The residue that stands out at this site is an arginine: a lone positive charge on a helix, surrounded by phenylalanine, leucine, tryptophan and a run of prolines and alanines. A binder here has to cover greasy surface while living with that charge, a nearby glutamate on the same helix, and a polar loop whose backbone is open to hydrogen bonding.

The target is a DUF1823 domain-containing protein from Cyanophyceae, and the binder is a nanobody. Everything below is computed, not measured: the structures are models, and each verdict on binding comes from how a structure prediction model judged the interface.

Target: MNCSEIPLQYPSLTWPLSRALLIQILEDRLSDRFVAELIWERLGYQPCADSATAWSAGPQTPQLWRDAFPTAPAVIAQRPAAVQLTRSIAKEHKQLLKQQLDFAGYRIDELYPRRTRRATAVNWLLAWLAQRGDALLAEGPLPQPLDPPLDPVKGHPGDPIVE
Starting binder: QVQLQESGGGLVQAGGSLRLSCAASGNISSIVLRGWYRQAPGKEREFVAGIFLAGATKYADSVKGRFTISRDNAKNTVYLQMNSLKPEDTAVYYCAVFVPKDWDSKDGETYWGQGTQVTVSS

Predicted starting complex, target first:
């Protein structure tokens, strides 16, 4: 190696994606906030210095996201953010849920906005990997899963109201 | 309510290392940020390090590069690895967790541990 140094260690950016993790999201074992954080980090949002909970657009955040959402949005609960997330998935990646997770879809009588938006979030994460040329690992670190929520339409305790 | 149990403080020589632990129990599903504050004699309590649900971290400038926050999700425990300790790091270290009223809100409850003394001798 002739140049100046060994490349810097890649910092641990976010929770590593795995098939097991994405399945937990589809099974509603993780909060809407957890799912939002996975997306916020990959969109380049950064925690605010003066807030315990808020994140703001960072230098790597795409311009459309920075302009529409200078503060990181509730991508499951807020309809405008859910729509922008859906539209940001490239056409060639819209079937990755089926292709990579064997996800056949939910039954029509089990659909409601929170559920479909969480599935879109998983597809977006798969698209993010695909755009980078990264493989989806079968296993990886997992959070302690939550019990399924008592009211799946409303979500886990502390999740915001879905609009 | 959330209960916090801290451990790992003590006396160490400058340049040494310590690892603090904080286990959380009770109604922990709504915690969005876990972390550490410290308070030196005669000073106000200050933020040291925090970790969010999906692993994003933030650090006070004074500890960046020397301290590392991490977690063990199975034990609901966060750790603070403190390396290259200086006499200026001497303080009572408090584990803290934040439960927001709404996830966008600055409103919420901070739950505190009892604190653990860290003393760095010169």
């Amino acid at each position: 190696m002739n140049c100046s140094e060994i490349p810097l260690q890649y910092p641990s950016l976010t929770w590593p994606l795995s098939r097991a993790l994405l399945i937990q999201i589809l099974e509603d074992r993780l909060s809407d906030r957890f799912v939002a954080e996975l997306i916020w980090e990959r969109l380049g949002y950064q925690p605010c210095a003066d807030s315990a909970t808020a994140w703001s657009a960072g230098p790597q955040t795409p311009q459309l996201w920075r302009d529409a959402f200078p503060t990181a949005p509730a991508v499951i609960a807020q309809r405008p953010a859910a729509v922008q997330l859906t539209r940001s998935i490239a056409k060639e990646h819209k079937q990755l849920l089926k292709q990579q997770l064997d996800f056949a879809g939910y039954r029509i009588d089990e659909l409601y906005p929170r559920r479909t938006r969480r599935a879109t979030a998983v597809n977006w994460l798969l698209a993010w990997l695909a755009q980078r040329g990264d493989a989806l690992l079968a296993e990886g670190p997992l959070p302690q899963p939550l019990d399924p929520p008592l009211d799946p339409v409303k979500g886990h305790p502390g999740d915001p109201i879905v609009e | 309510q959330v209960q916090l149990q801290e451990s790992g403080g003590g006396l160490v020589q400058a340049g040494g290392s310590l690892r603090l632990s904080c286990a959380a129990s009770g109604n922990i599903s709504s915690i969005v940020l876990r972390g550490w504050y410290r308070q030196a004699p005669g000073k106000e309590r200050e933020f040291v390090a925090g970790i969010f649900l999906a692993g994003a971290t933030k650090y006070a400038d004074s500890v960046k590069g020397r301290f590392t926050i991490s977690r063990d999700n199975a034990k609901n425990t966060v750790y603070l690895q403190m390396n290259s300790l200086k006499p200026e790091d001497t303080a009572v270290y408090y584990c803290a967790v934040f439960v927001p009223k709404d996830w966008d809100s600055k409103d919420g409850e901070t739950y505190w541990g009892q604190g653990t003394q860290v003393t760095v001798s010169s």

Residues are numbered sequentially along each chain, so the nanobody numbers follow no antibody scheme. The arginine is target Arg33, the glutamate is Glu37, and the polar loop runs through Cys48 to Thr53. Each variant is compared with the reference, meaning the best design so far.

### Variant 1: p.Ser29Tyr

With p.Ser29Tyr, the association of this binder with the target seems to improve, by prediction. Position 29 is in CDR1. The reference serine only grazes target Leu146 and Pro157, whereas the tyrosine lies firmly against Leu146. Binder Val32 also gains packing on target Thr53. The likely reason is that a large aromatic ring covers more of this nonpolar patch than a small hydroxyl group can. The replacement is kept, and this variant becomes the reference.

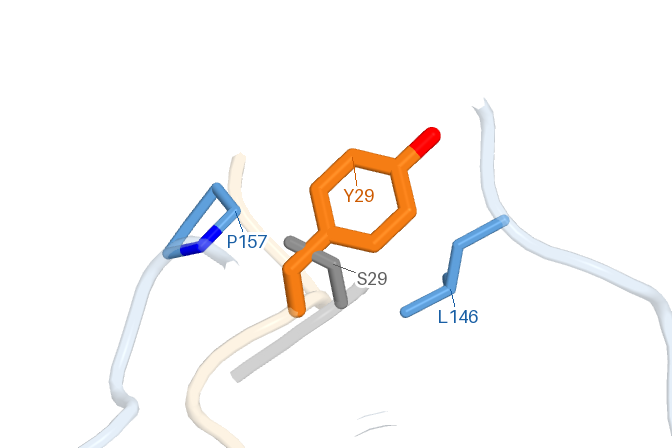
Close-up of p.Ser29Tyr, with the old side chain in gray, the new one in orange and target residues Leu146 and Pro157 in blue. Each close-up shows one of several predicted models, with close polar atoms joined by dashes; the text follows the consensus of the predictions, so the two can differ.

### Variant 2: p.Gly55Tyr

The binder with p.Gly55Tyr should, on the model's verdict, bind the target far less avidly than the reference. Gly55 is in CDR2, where it makes only light contact with target Trp15 and Glu37. With tyrosine there, the model no longer settles on a dependable placement, so no new contacts can be read. Size is the probable problem: glycine has no side chain, and a bulky ring may not fit in so close a spot. The reference keeps Gly55.

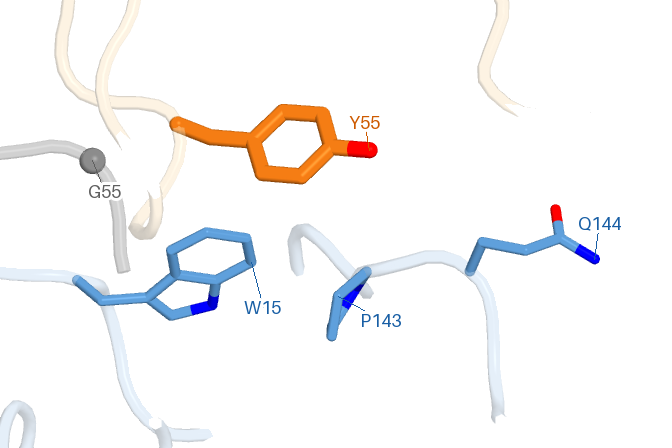
Close-up of p.Gly55Tyr with target residues Trp15, Pro143 and Gln144.

### Variant 3: p.Ala56Tyr

The interaction made by the p.Ala56Tyr variant is predicted to lose a great deal of strength against the reference. Ala56, also in CDR2, rests its small methyl group on target Trp55. An aromatic partner for a tryptophan sounds attractive on paper, but the modelled complex loses its reliable arrangement. Tyrosine is probably too large for the space alanine occupies. The reference retains Ala56.

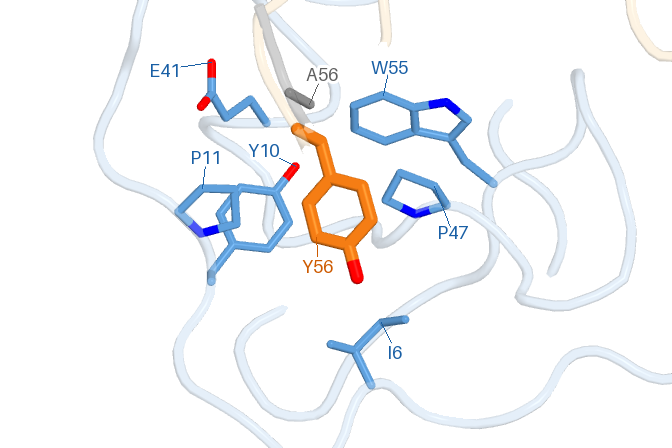
Close-up of p.Ala56Tyr with target residues Ile6, Tyr10, Pro11, Glu41, Pro47 and Trp55.

### Variant 4: p.Phe52Thr

Following p.Phe52Thr, predicted binding to the target is sharply reduced. In the reference, CDR2 residue Phe52 packs against target Pro47, Thr53 and Trp55. Threonine is smaller, partly polar and has no ring, so it presumably cannot replace that hydrophobic coverage. The model gives no trustworthy position for the variant, which means the loss of each contact is inferred rather than seen. Phe52 stays in the reference.

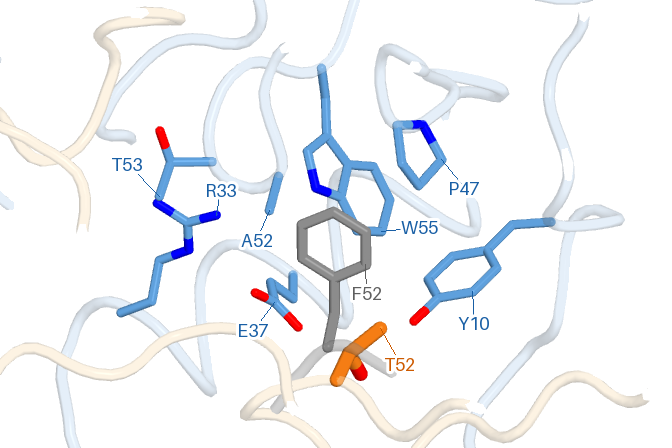
Close-up of p.Phe52Thr with target residues Tyr10, Arg33, Glu37, Pro47, Ala52, Thr53 and Trp55.

### Variant 5: p.Leu33Gly with p.Ala54Ser

With p.Leu33Gly and p.Ala54Ser together, the binder may well bind the target far less avidly, according to the prediction. Leu33, in CDR1, packs on target Ala52. Ala54, in CDR2, sits against target Phe34, and its backbone hydrogen-bonds to Glu37. The pair leaves the model without a convincing complex. Removing the leucine side chain plausibly costs hydrophobic contact, but the serine changes at the same time, so the blame cannot be divided. Neither replacement is carried forward.

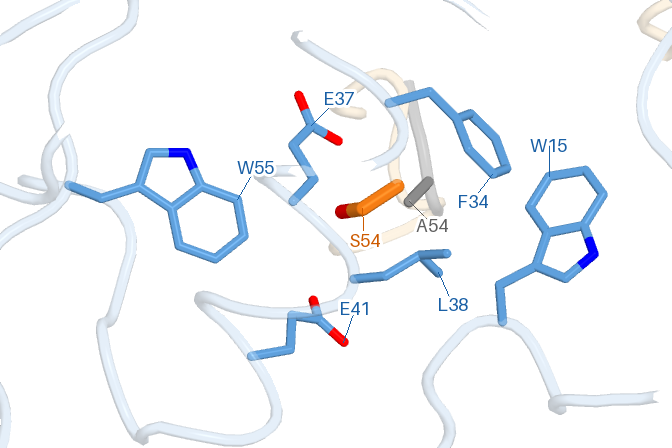
Close-up of p.Ala54Ser, laid onto the earlier design's pose, with target residues Trp15, Phe34, Glu37, Leu38, Glu41 and Trp55.

### Variant 6: p.Leu53Lys with p.Ala56Asp

Entry for p.Leu53Lys with p.Ala56Asp: relative to the reference, predicted binding deteriorates badly. CDR2 residue Leu53 packs on target Arg33 and Phe34 while its backbone hydrogen-bonds to Glu37; Ala56 packs on Trp55. The double variant has no reliably modelled interface. Putting a lysine beside Arg33 may bring like charges together, and an aspartate is a poor match for the face of a tryptophan. Which of the two does more harm remains open. The reference is unchanged.

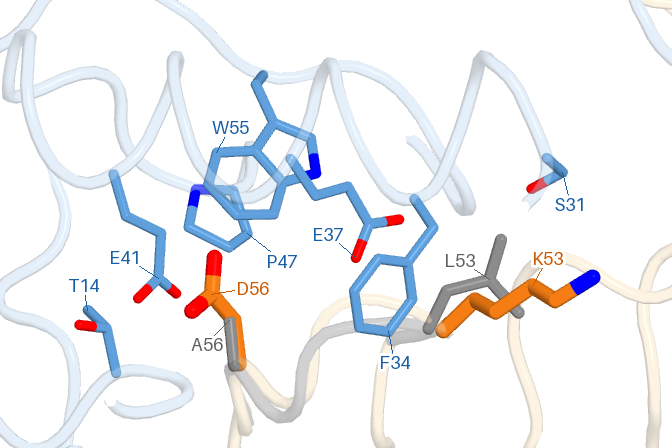
Close-up of p.Leu53Lys and p.Ala56Asp, laid onto the earlier design's pose, with target residues Thr14, Ser31, Phe34, Glu37, Glu41, Pro47 and Trp55.

### Variant 7: p.Lys106Asp

With p.Lys106Asp, the association of this binder with the target seems to improve, again as a prediction. Position 106 is in CDR3, and the reference lysine merely brushes target Met1. The aspartate hydrogen-bonds to Ser51 and Thr53 and to the backbone of Ala52, and it also packs on Ser51. A short acidic side chain apparently suits this polar loop better than a long basic one. Around it, binder Trp103 trades its packing on Arg33 for a backbone hydrogen bond to the same residue, and Phe52 gives up its contact with Thr53. Asp106 is carried forward in the new reference.

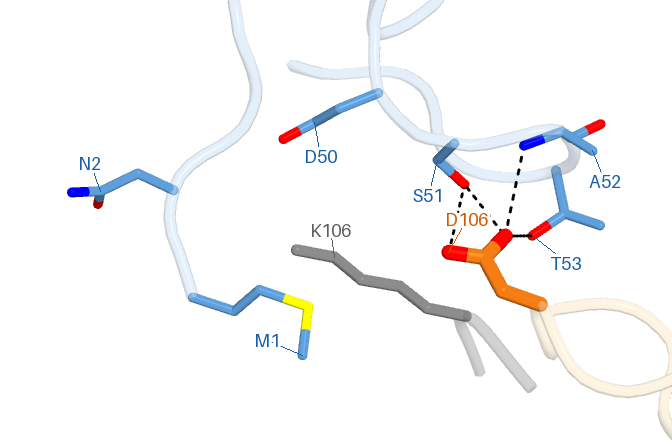
Close-up of p.Lys106Asp with target residues Met1, Asn2, Asp50, Ser51, Ala52 and Thr53.

### Variant 8: p.Ser105Pro

The binder with p.Ser105Pro should bind the target less avidly than the reference, if the model is right. Ser105, next to Asp106 in CDR3, touches target Thr53 only lightly. The proline variant actually gains a backbone hydrogen bond to Thr53, but other contacts go: Ala54 leaves Leu38, Pro100 leaves Thr53, and the Trp103 backbone bond to Arg33 disappears. Proline's stiffness may disturb the loop, though Val32, Phe52 and Lys58 each pick up a contact, so the balance is not obvious. Ser105 remains.

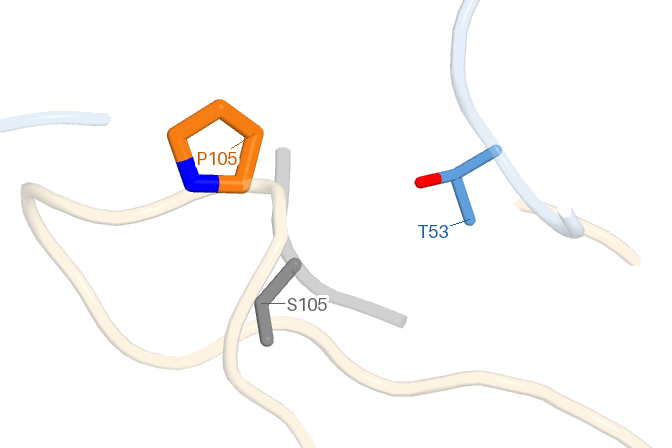
Close-up of p.Ser105Pro with target residue Thr53.

### Variant 9: p.Val32Ile with p.Lys58Met

The interaction made by the p.Val32Ile and p.Lys58Met variant is predicted to lose much of its strength against the reference. In CDR1, the isoleucine packs on target Arg33 and Thr53, where valine had only light contact. In CDR2, Lys58 hydrogen-bonds to the backbone of Cys48 and Ser51; methionine packs on Pro47, Cys48 and Ala49 instead. Losing those polar links is a plausible cost, since methionine's side chain cannot form equivalents. Phe98 and Pro100 also come away from Thr53. With two replacements at once, neither can be singled out, and both are dropped.

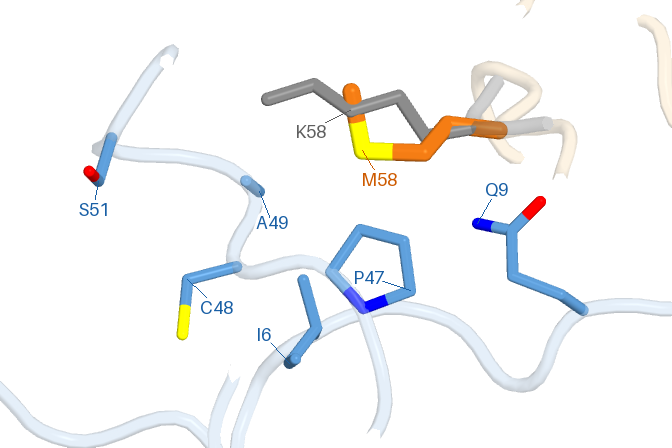
Close-up of p.Lys58Met with target residues Ile6, Gln9, Pro47, Cys48, Ala49 and Ser51.

### Variant 10: p.Ser30Gly with p.Val99Ile

Following p.Ser30Gly with p.Val99Ile, predicted binding to the target is enhanced. Neither position offers a direct explanation. Residue 30, in CDR1, skims target Pro157 and Gly158 before and after, and residue 99, in CDR3, has no steady contact either way. The gains lie elsewhere: Tyr29 now hydrogen-bonds to the backbone of Asp147, and Lys58 adds both packing on Ala49 and a hydrogen bond to its backbone. How the replacements bring this about is unclear, as is each one's share. Both enter the reference.

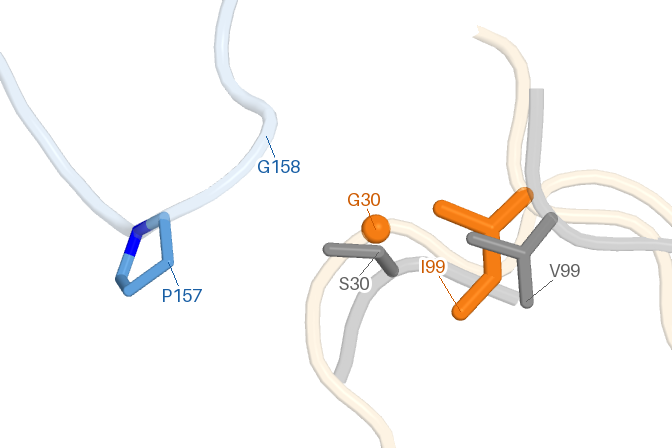
Close-up of p.Ser30Gly and p.Val99Ile with target residues Pro157 and Gly158.

### Variant 11: p.Ala54Asn

With p.Ala54Asn, the binder may well bind the target far less avidly, the model suggests. Ala54 now packs on target Phe34, Glu37 and Leu38 and keeps its backbone hydrogen bond to Glu37. Asparagine leaves the complex without a dependable modelled arrangement. It is both larger and more polar than alanine, which probably sits badly in a contact lined by Phe34 and Leu38. Ala54 stays.

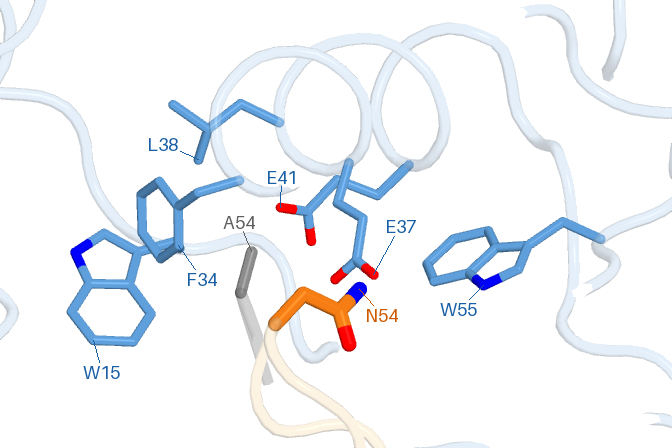
Close-up of p.Ala54Asn with target residues Trp15, Phe34, Glu37, Leu38, Glu41 and Trp55.

### Variant 12: p.Asp106Arg

Entry for p.Asp106Arg: relative to the reference, predicted binding deteriorates severely. The aspartate's hydrogen bonds to Ser51, Thr53 and the backbone of Ala52 all vanish, along with its packing on Ser51. Arginine offers a single hydrogen bond to the backbone of Asp50 in return. Tyr29 also loses its bond to Asp147, and Lys58 its contacts with Ala49. The long basic side chain seems a poor substitute for a compact acidic one. Asp106 is retained.

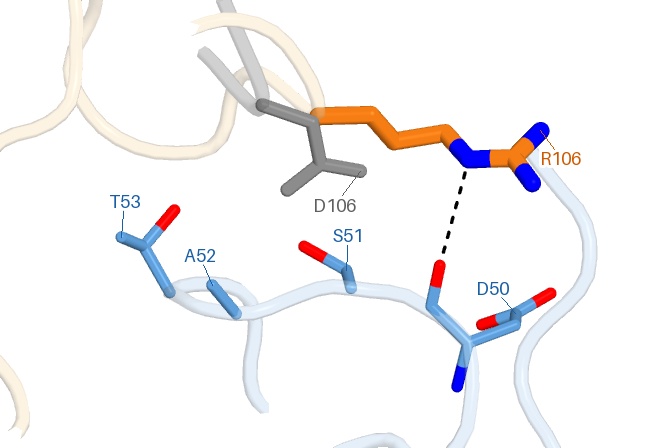
Close-up of p.Asp106Arg with target residues Asp50, Ser51, Ala52 and Thr53.

### Variant 13: p.Ala54Arg

With p.Ala54Arg, the association of this binder with the target seems to deteriorate greatly, by prediction. The same alanine contacts are at stake: Phe34, Glu37 and Leu38. An arginine might be expected to find Glu37 by charge attraction, yet the model produces no reliable complex. Its bulk is the likelier influence at so tight a contact. The reference keeps Ala54.

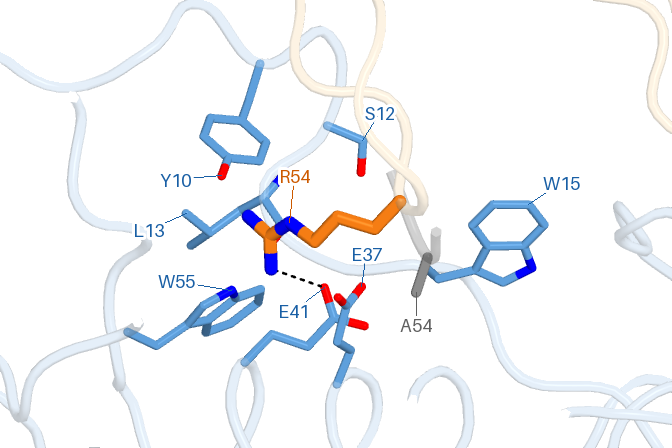
Close-up of p.Ala54Arg with target residues Tyr10, Ser12, Leu13, Trp15, Glu37, Glu41 and Trp55.

### Variant 14: p.Phe52Leu with p.Asp106Ala

The binder with p.Phe52Leu and p.Asp106Ala should, as modelled, bind the target far less avidly than the reference. Phe52 packs on Pro47 and Trp55, while Asp106 supplies the hydrogen bonds to the polar loop. Leucine is still hydrophobic but lacks the ring, and alanine cannot hydrogen-bond through its side chain. Either loss could matter, and the variant, which has no trustworthy pose, does not separate them. Both replacements are set aside.

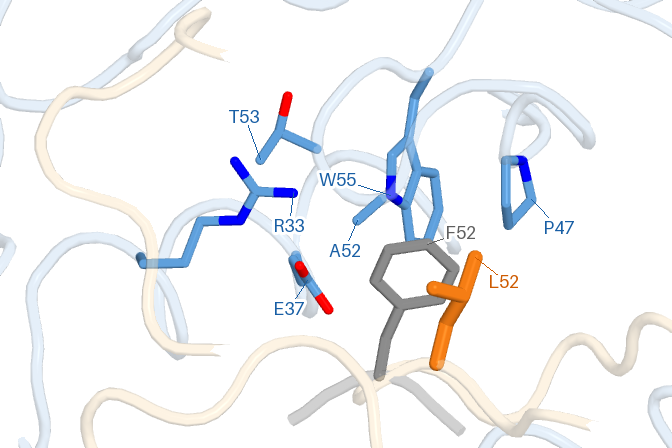
Close-up of p.Phe52Leu with target residues Arg33, Glu37, Pro47, Ala52, Thr53 and Trp55.

### Variant 15: p.Lys58Leu

The interaction made by the p.Lys58Leu variant is predicted to lose strength against the reference. Lys58 hydrogen-bonds to the backbone of Cys48, Ala49 and Ser51 and packs on Ala49. Leucine preserves only the packing, and Val32 loses its contact with Thr53. The missing polar links probably account for at least part of the decline. Lys58 stays.

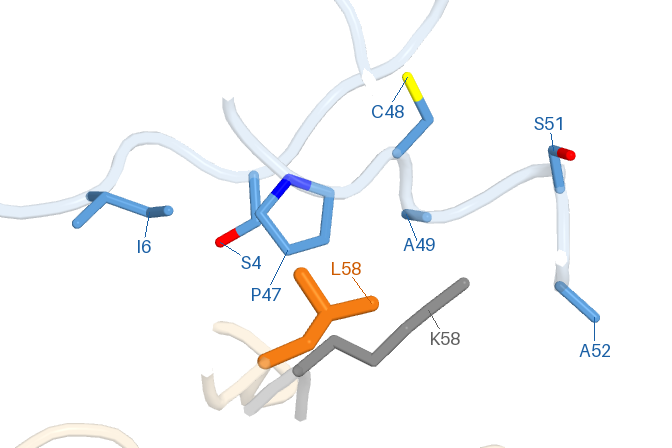
Close-up of p.Lys58Leu with target residues Ser4, Ile6, Pro47, Cys48, Ala49, Ser51 and Ala52.

### Variant 16: p.Pro100Glu

Following p.Pro100Glu, predicted binding to the target is strongly reduced. Pro100, in CDR3, packs on target Thr53. The glutamate gives that up for a salt bridge with Arg33, and Phe52 regains packing on Thr53. Against this, Tyr29 loses its bond to Asp147 and Lys58 its contacts with Ala49. Those losses may contribute, but the contacts alone do not fully explain so large a drop. Pro100 is retained.

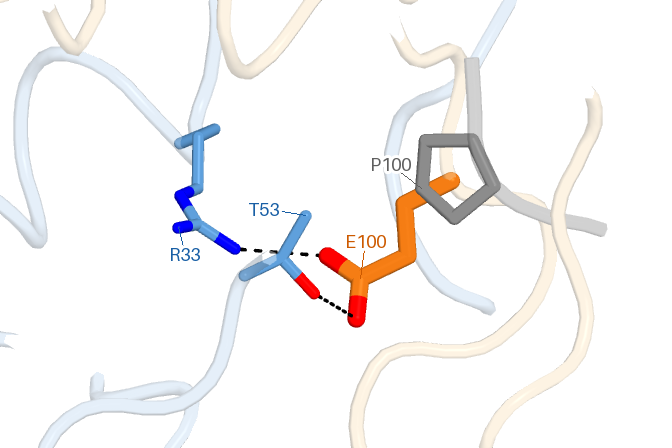
Close-up of p.Pro100Glu with target residues Arg33 and Thr53.

### Where the design ends up

The overall best is the p.Ser30Gly with p.Val99Ile variant, which also carries p.Ser29Tyr and p.Lys106Asp. It is predicted to bind far better than the starting design, with a confidently modelled interface.

Final binder: QVQLQESGGGLVQAGGSLRLSCAASGNIYGIVLRGWYRQAPGKEREFVAGIFLAGATKYADSVKGRFTISRDNAKNTVYLQMNSLKPEDTAVYYCAVFIPKDWDSDDGETYWGQGTQVTVSS

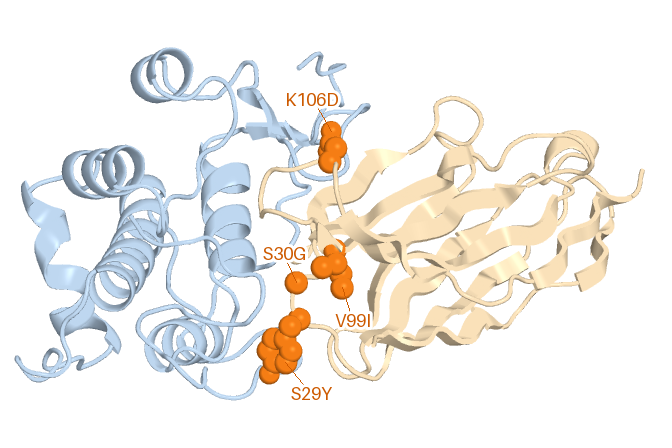
The whole final complex, with the target in pale blue, the binder in pale orange and the side chains that differ from the start as orange spheres.

### What this target wants from a binder

The predictions favor a hydrophobic CDR2 core with a polar rim. At position 52 they favor phenylalanine against Pro47 and Trp55: threonine fails alone, and leucine fails alongside another change. Position 54 favors small, nonpolar alanine beside Phe34 and Leu38; asparagine and arginine each fare far worse alone, and serine does so in a pair. Gly55 and Ala56 seem to leave no room for tyrosine. Leu33 and Leu53 look worth keeping, though they were changed only in pairs.

At the rim, the polar loop favors side chains that can hydrogen-bond. Position 58 wants lysine for the loop's backbone, since leucine weakens the prediction alone and methionine does so in a pair. Position 106 wants aspartate, which is predicted to outdo both lysine and arginine. Position 29 rewards tyrosine near Leu146 and Pro157. In CDR3, Pro100 and Ser105 are best left alone.

What to avoid, then, is bulk in the tight CDR2 turn, greasy replacements for Lys58, long basic chains at position 106, and the assumption that a new salt bridge to Arg33 will pay for packing lost elsewhere.